How does a binder grip a site built from small, greasy side chains and exposed backbone? The target, a HeH/LEM domain-containing protein, presents valine-rich strands beside a helical patch, with polar groups around the rim. The binder is a nanobody, numbered sequentially along its chain. Every structure here, and every gain, loss or tie, is a computational estimate rather than a measurement.

Target: MLIKNIKPAVVVLNGMTVLAPMQEAEVADNDAGVLSLVESGHLEVLEQPKSEPPKQEDVTKMTVEQLRQYLTEKGVEFASDAKKENLLALAGAQ

Starting nanobody: QVQLQESGGGLVQAGGSLRLSCAASGRTFGIDAMGWFRQAPGKEREFVATVIKSIDRYVYADFVKGRFTLSRDNAKNMVYLQMNSLKPEDTAVYYCGAGEGTEYYGSYVYDYYWGQGTQVTVSS

The predicted pose of the binder on its target:
Amino acid sequence: MLIKNIKPAVVVLNGMTVLAPMQEAEVADNDAGVLSLVESGHLEVLEQPKSEPPKQEDVTKMTVEQLRQYLTEKGVEFASDAKKENLLALAGAQ
Amino acid sequence: QVQLQESGGGLVQAGGSLRLSCAASGRTFGIDAMGWFRQAPGKEREFVATVIKSIDRYVYADFVKGRFTLSRDNAKNMVYLQMNSLKPEDTAVYYCGAGEGTEYYGSYVYDYYWGQGTQVTVSS
Repeated sequence: MLIKNIKPAVVVLNGMTVLAPMQEAEVADNDAGVLSLVESGHLEVLEQPKSEPPKQEDVTKMTVEQLRQYLTEKGVEFASDAKKENLLALAGAQ
Repeated sequence: QVQLQESGGGLVQAGGSLRLSCAASGRTFGIDAMGWFRQAPGKEREFVATVIKSIDRYVYADFVKGRFTLSRDNAKNMVYLQMNSLKPEDTAVYYCGAGEGTEYYGSYVYDYYWGQGTQVTVSS
């Protein structure tokens, strides 16, 4: 995930990486500090991570495209014309 | 409220040097970051340099290229910006900034309080 410091503030990530204003860094997609700073508006995401599937409880909220990506990453085969309910059934088996 | 007093600005010929000083007073407890920003006419305020005292880290903007050196005196709550090899492009109001860290899951944000600024003018 590529992020940018968009405020006239200095950000120190996990005591190691210092981002001066307008500087960019590649960071982990799941860093709680980074995600919190994006939510608070101190960091802007310039390059989104690839869509990750939701948690299992969130599978029903996925689009058809997200379900296909999820199943492909899991190595699960599905028909090219599979409908959402078919994809959901396959995702629920994981 | 923290109060910041800049000094040391002025008119200097290209290739010359100036040393800026900034003294922090008032509510200074917890201040961990001190540094300098600048604003030229018609431009946005831009970062120059800062120190984060707790981790002893000095950070400079890319345009500095070793021409400016930040130093500090913790006992006096002061920072100094030694500016060498000055160029007409360095002409700006230089603002001292100070701030304390806000923690976000082991990371920190230093929002700066600003002084009134000191004018630096570099003639060709």

Each variant mutates the nanobody and is compared with the baseline, the best design so far.

## Variant 1: mid-CDR3

What follows from lysine in place of Val109 and methionine in place of Tyr110?

Result: The variant comes out far behind in the prediction, with no reliable pose. Val109 rests against target Leu37 and His42, while Tyr110 covers target Val10 and Val12. Burying a charge or losing the ring could be responsible.

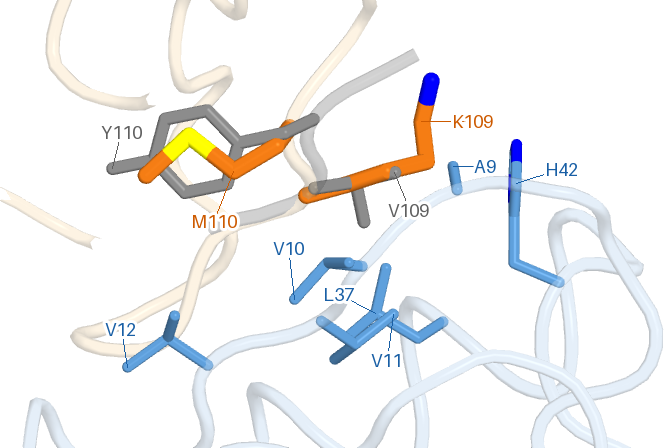
Lys109 and Met110 near target Val10, Val12 and Leu37, with old side chains gray, new ones orange and target residues blue. Only one of the repeated predictions is pictured each time, with dashes for its possible hydrogen bonds; only those that persist from model to model count as bonds in the text.

## Variant 2: polar positions

How does CDR3 take glutamine in place of Gly106 and glutamate in place of Asp111?

Result: The pair comes out ahead in the prediction and becomes the baseline. Asp111 only grazes target His42, whereas the longer glutamate hydrogen-bonds to it, a plausible source of the gain. Position 106 stays marginal.

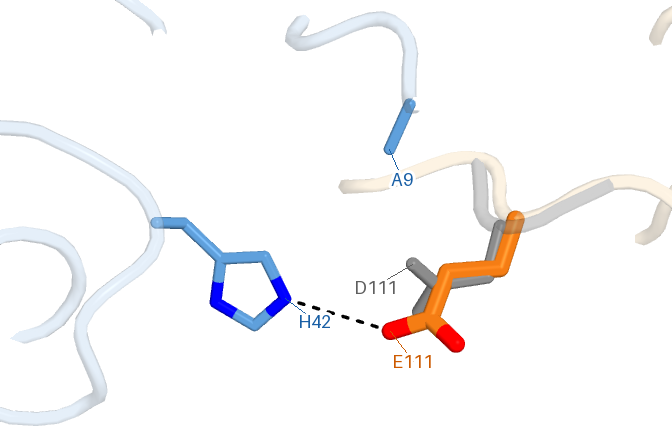
Glutamate in place of Asp111, beside target Ala9 and His42.

## Variant 3: along CDR3

What about phenylalanine in place of Tyr104, histidine in place of Tyr105, lysine in place of Tyr110 and isoleucine in place of Glu111?

Result: Far behind in the prediction, this variant docks unconvincingly. Isoleucine cannot hydrogen-bond to target His42, and lysine brings charge toward the target's valines, but no mutation is isolated.

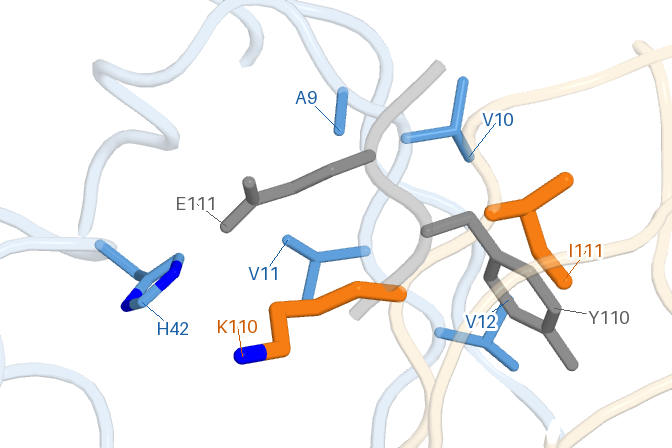
Lys110 and Ile111 with target Val10, Val12 and His42.

## Variant 4: CDR3 tyrosines

What happens with leucine in place of Tyr105 and isoleucine in place of Tyr112?

Result: The prediction puts it far behind, without a dependable pose. Tyr105 lies on the target helix at Ala32, Gly33 and Ser36, and Tyr112 on target Val10. Branched side chains may replace these flat rings poorly.

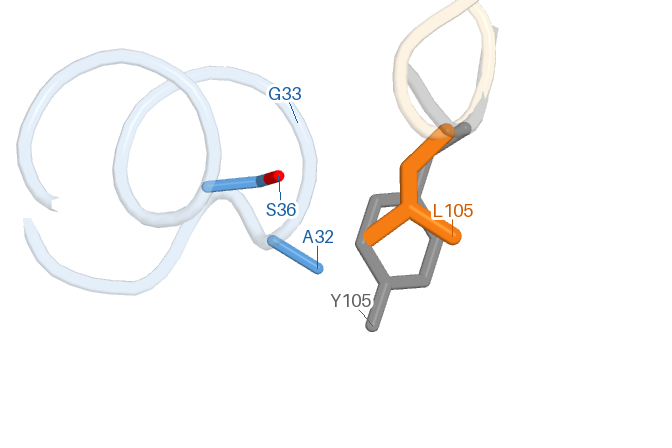
Leu105 with target Ala32, Gly33 and Ser36.

## Variant 5: two loops

How do proline in place of Val59 (CDR2) and lysine in place of Tyr104 (CDR3) fare?

Result: They come out level, so the baseline stays. Proline still touches target Val18, and lysine still touches target Leu37, presumably through its hydrocarbon stem.

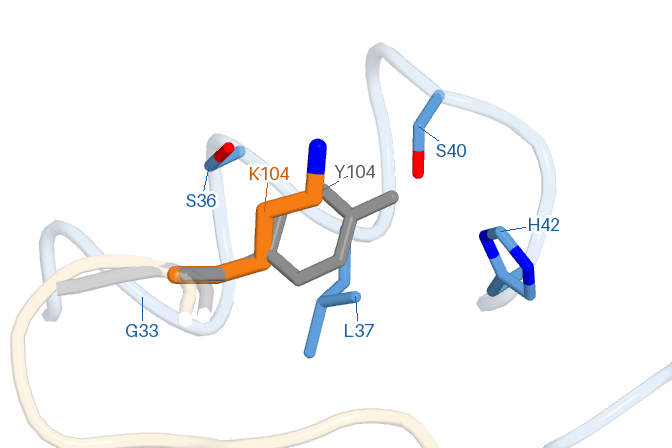
Lys104 with target Ser36, Leu37 and Ser40.

## Variant 6: facing the helix

What comes of asparagine in place of Tyr104 and aspartate in place of Ser107?

Result: The prediction is about even, and neither is kept. Asn104 adds hydrogen bonds to target Ser36 and the Gly33 backbone. Asp107 retains serine's contacts but sits near the like-charged target Asp31, possibly cancelling any benefit.

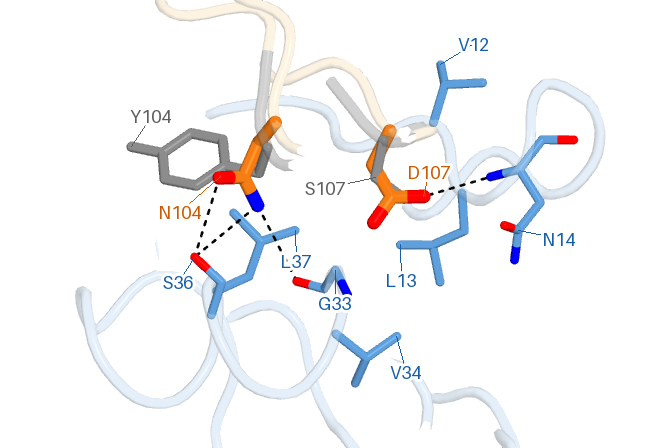
Asn104 and Asp107 with target Asn14, Gly33 and Ser36.

## Variant 7: positions 50 and 109

What about arginine in place of Thr50 (CDR2) and serine in place of Val109 (CDR3)?

Result: This pair comes out far behind in the prediction, its placement uncertain. The original residues touch target Val10 and Leu37 respectively, greasy surfaces that probably suit neither a bulky charge nor a small hydroxyl.

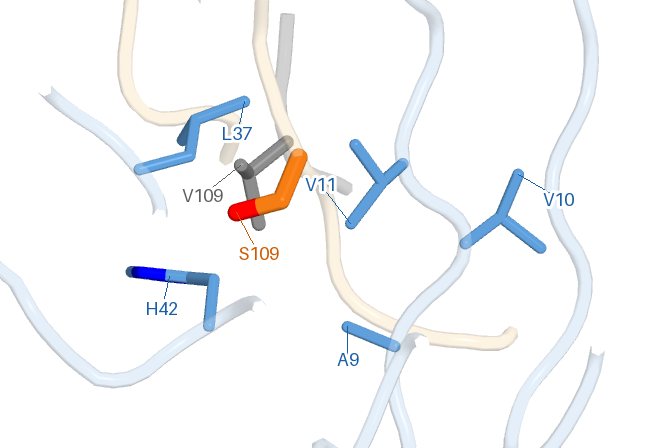
Ser109 with target Val11, Leu37 and His42.

## Variant 8: CDR2 isoleucines

What do alanine in place of Ile52 and valine in place of Ile55 do?

Result: They come out behind in the prediction. Ile55 leans on target Val12, and Ile52 brushes target Val10 and Val12. Neither shorter replacement keeps steady contact, suggesting lost hydrophobic cover.

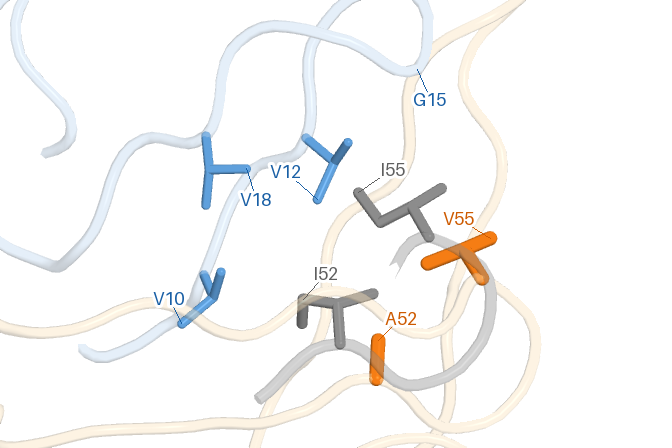
Ala52 and Val55 with target Val10 and Val12.

## Variant 9: along the strand

How does CDR3 handle methionine in place of Tyr110 and valine in place of Tyr112?

Result: The variant lands far behind, and no trustworthy pose emerges. Both tyrosines cover target Val10, and Tyr110 also pairs with its backbone. The rings may hold that pairing in position.

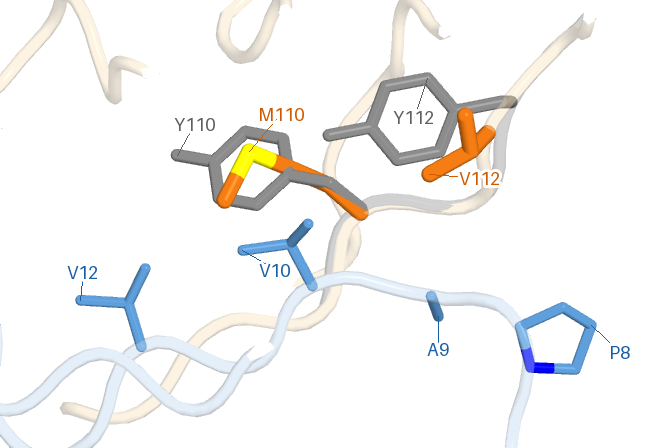
Met110 and Val112 with target Val10 and Val12.

## Variant 10: CDR2 and CDR3

What about tryptophan in place of Ile52, tyrosine in place of Ile55, serine in place of Arg57 and phenylalanine in place of Tyr108?

Result: The set comes out far behind in the prediction, lacking a credible pose. Larger rings may crowd target Val10 and Val12, and serine may miss Arg57's hydrogen bond to the target Met16 backbone. The cause remains unresolved.

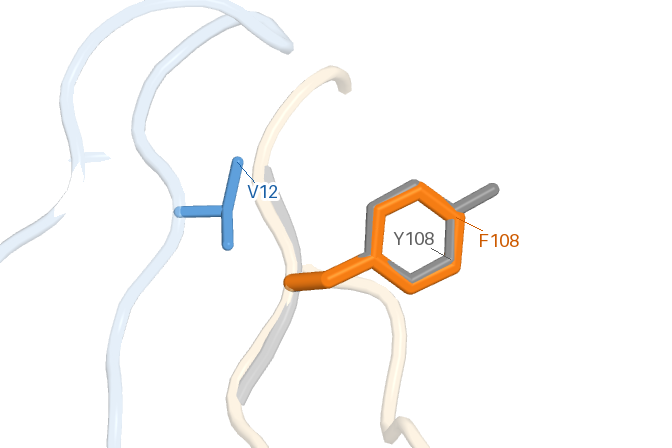
Phe108 beside target Val12.

## Variant 11: smaller side chains

What changes with glycine in place of Gln106 and alanine in place of Ser107?

Result: Little changes in the prediction, and the baseline stands. Alanine loses serine's hydrogen bond to the target Asn14 backbone but touches target Leu13 and Gly33. The bond appears dispensable here.

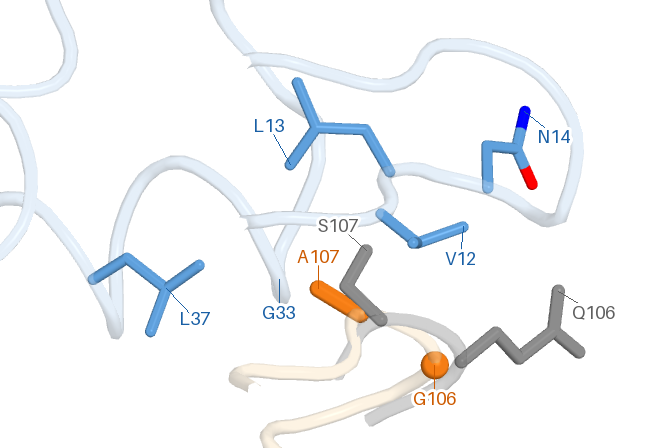
Gly106 and Ala107 with target Leu13, Asn14 and Gly33.

## Variant 12: amides

And asparagine in place of both Gln106 and Ser107?

Result: The variant ties and is not retained. Asn106 gains a backbone hydrogen bond with target Asn14, and Asn107 adds contact with target Leu37. Extra contacts need not yield a predicted gain.

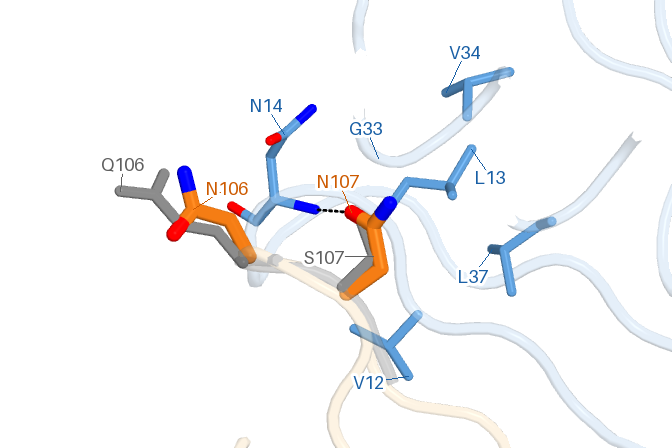
Asn106 and Asn107 with target Asn14 and Leu37.

## Variant 13: rings in CDR3

What follows from tryptophan in place of Tyr104, histidine in place of Ser107, methionine in place of Tyr108 and phenylalanine in place of Tyr112?

Result: The set comes out ahead in the prediction and is carried forward. Trp104 spreads beyond target Leu37 to Ser36, Ser40 and His42. His107 keeps serine's contacts, reaches target Gly33 and Val34, and hydrogen-bonds to target Asp31. Met108 preserves backbone pairing with target Val12, while Phe112 adds target Ala9. Broader coverage probably helps, though credit cannot be divided.

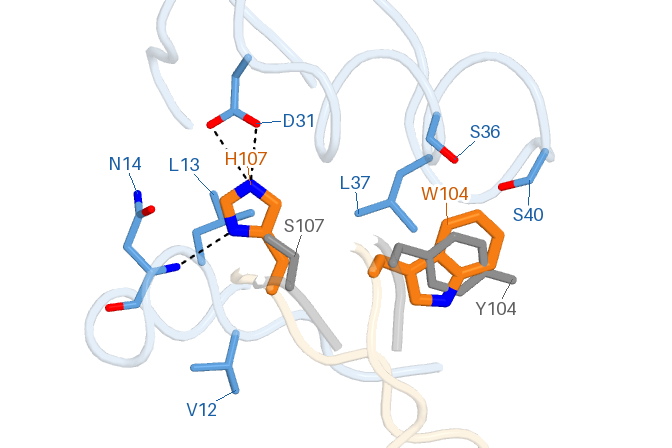
Trp104 and His107 with target Leu13, Asp31, Leu37 and Ser40.

## Variant 14: positions 57 and 104

How do tryptophan in place of Arg57 and valine in place of Trp104 compare?

Result: The prediction places them behind. Valine touches target Gly33 and Leu37 but gives up Ser36, Ser40 and His42. Trp57 lies against target Met16 without arginine's hydrogen bond. Either loss could matter.

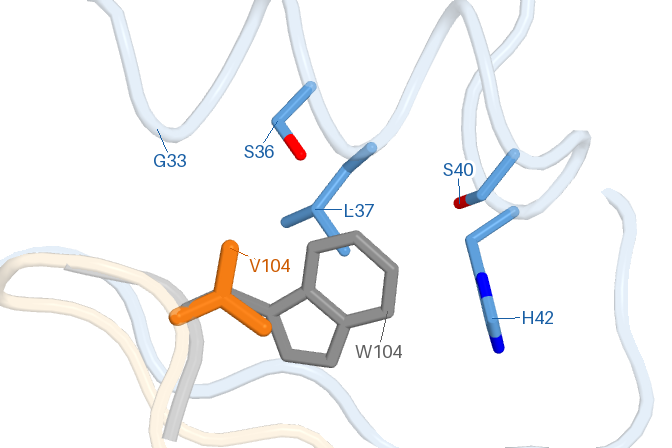
Val104 with target Gly33, Leu37 and Ser40.

## Variant 15: positions 99 and 110

What about alanine in place of Gly99 and tryptophan in place of Tyr110, both in CDR3?

Result: This variant comes out ahead in the prediction and takes over as baseline. Trp110 keeps the backbone pairing and covers target Val10 and Val12, where tyrosine now covers only Val12. Ala99 makes no steady contact but might stiffen the loop. Meanwhile, binder Ile55 and Arg57 loosen their hold.

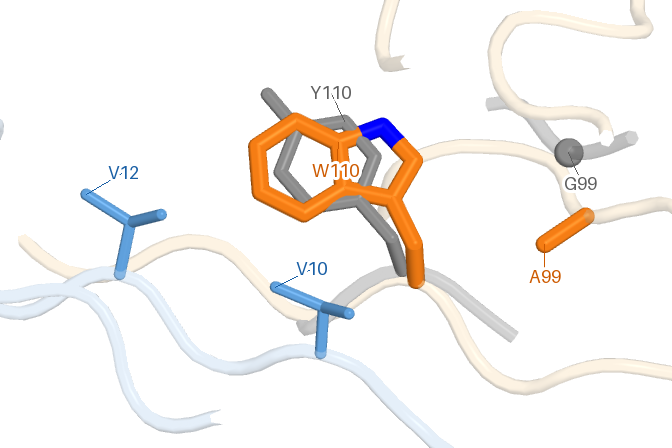
Ala99 and Trp110 with target Val10 and Val12.

## Variant 16: small hydroxyls

What do threonine in place of Arg57 and serine in place of Met108 bring?

Result: They come out level, leaving the baseline unchanged. Arg57 is already marginal, and Ser108 still pairs with target Val12 through its backbone, which may explain the tolerance.

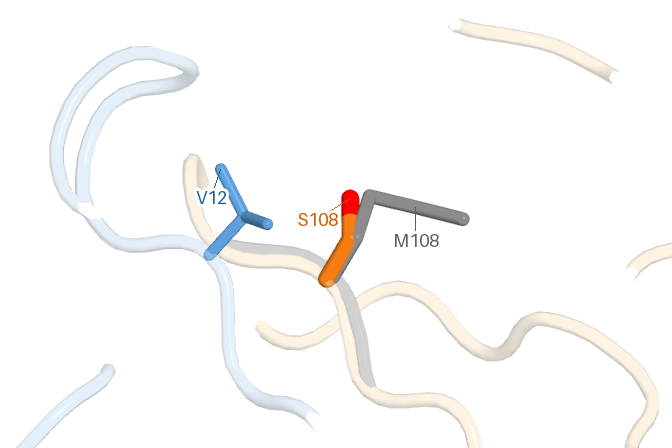
Ser108 beside target Val12.

## Variant 17: positions 50 and 105

What happens with glycine in place of Thr50 and lysine in place of Tyr105?

Result: The pair comes out behind in the prediction. Glycine loses a faint touch on target Val10, while lysine retains tyrosine's contacts with target Ala32 and Gly33. These contacts do not clearly explain the decline.

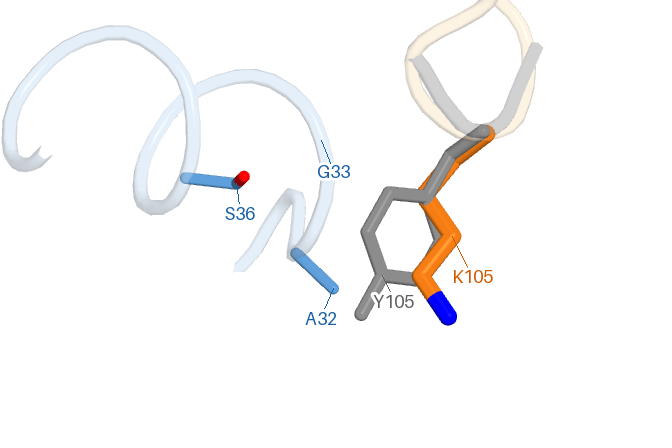
Lys105 with target Ala32, Gly33 and Ser36.

## Variant 18: early CDR3

How about proline in place of Gly101 and arginine in place of Glu103?

Result: Ahead in the prediction, both join the baseline. Neither position steadily touches the target, before or after, although binder His107 now also rests against target Asp31. Loop stiffening or altered charge might contribute, but that is inference.

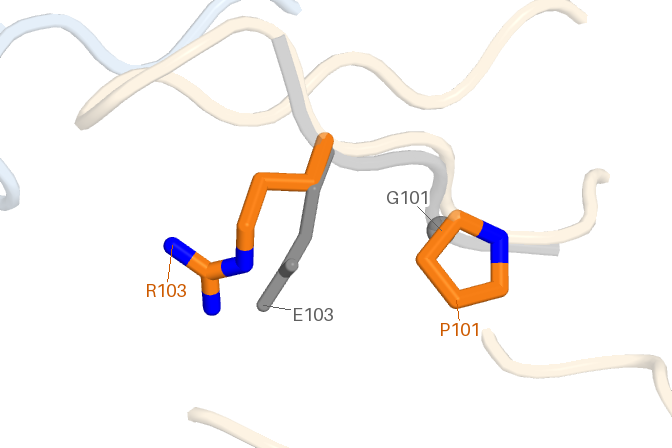
Pro101 and Arg103, with no target residue close enough to draw.

## Variant 19: positions 109 and 112

What comes of isoleucine in place of Val109 and lysine in place of Phe112?

Result: The variant comes out far behind in the prediction, with no reliable pose. Val109 nestles against target Val11 and Leu37, while Phe112 covers target Ala9 and pairs with the Pro8 backbone. Crowding or loss of the ring could be responsible.

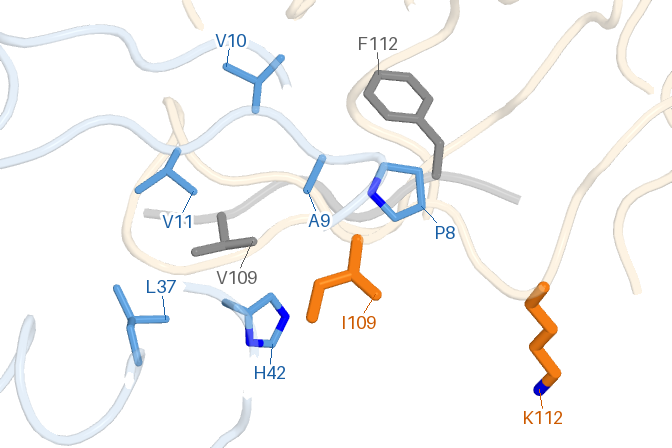
Ile109 and Lys112, overlaid on the baseline's pose, with target Pro8, Ala9, Val11 and Leu37.

## What the target favors

Variant 18 is the best overall, far ahead of the start in the prediction, with a confidently modelled interface.

Final nanobody: QVQLQESGGGLVQAGGSLRLSCAASGRTFGIDAMGWFRQAPGKEREFVATVIKSIDRYVYADFVKGRFTLSRDNAKNMVYLQMNSLKPEDTAVYYCGAAEPTRWYQHMVWEFYWGQGTQVTVSS

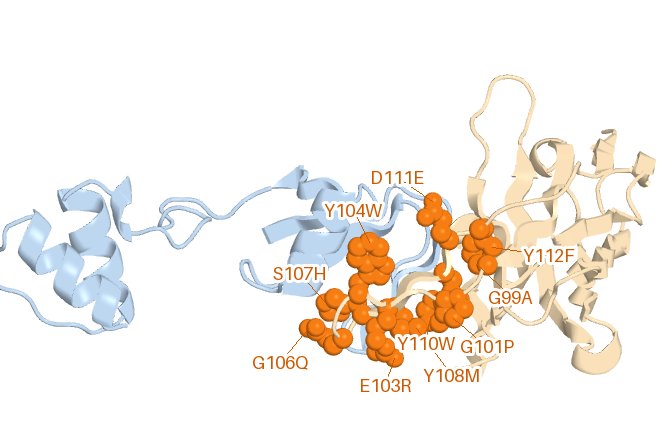
The final complex, with the target pale blue, the binder pale orange and mutated side chains as orange spheres.

The predictions favor a CDR3 that pairs its backbone, at 108, 110 and 112, with target Val12, Val10 and Pro8. Position 108 accepts varied side chains, but the favored designs keep aromatic rings at 110 and 112 and valine at 109. Every variant that departs from this pattern loses its pose, though always alongside another mutation.

Against the target helix, the predictions favor tryptophan at 104 and tyrosine at 105. At the polar rim, they favor histidine at 107, reaching target Asn14 and Asp31, and glutamate at 111, reaching target His42. Binder Phe47, Ile52 and Val59 supply hydrophobic support, while Ala99, Pro101 and Arg103 may help indirectly.

The predictions argue against charges facing the target's valines, trimming the CDR2 isoleucines together, and counting on extra hydrogen bonds alone.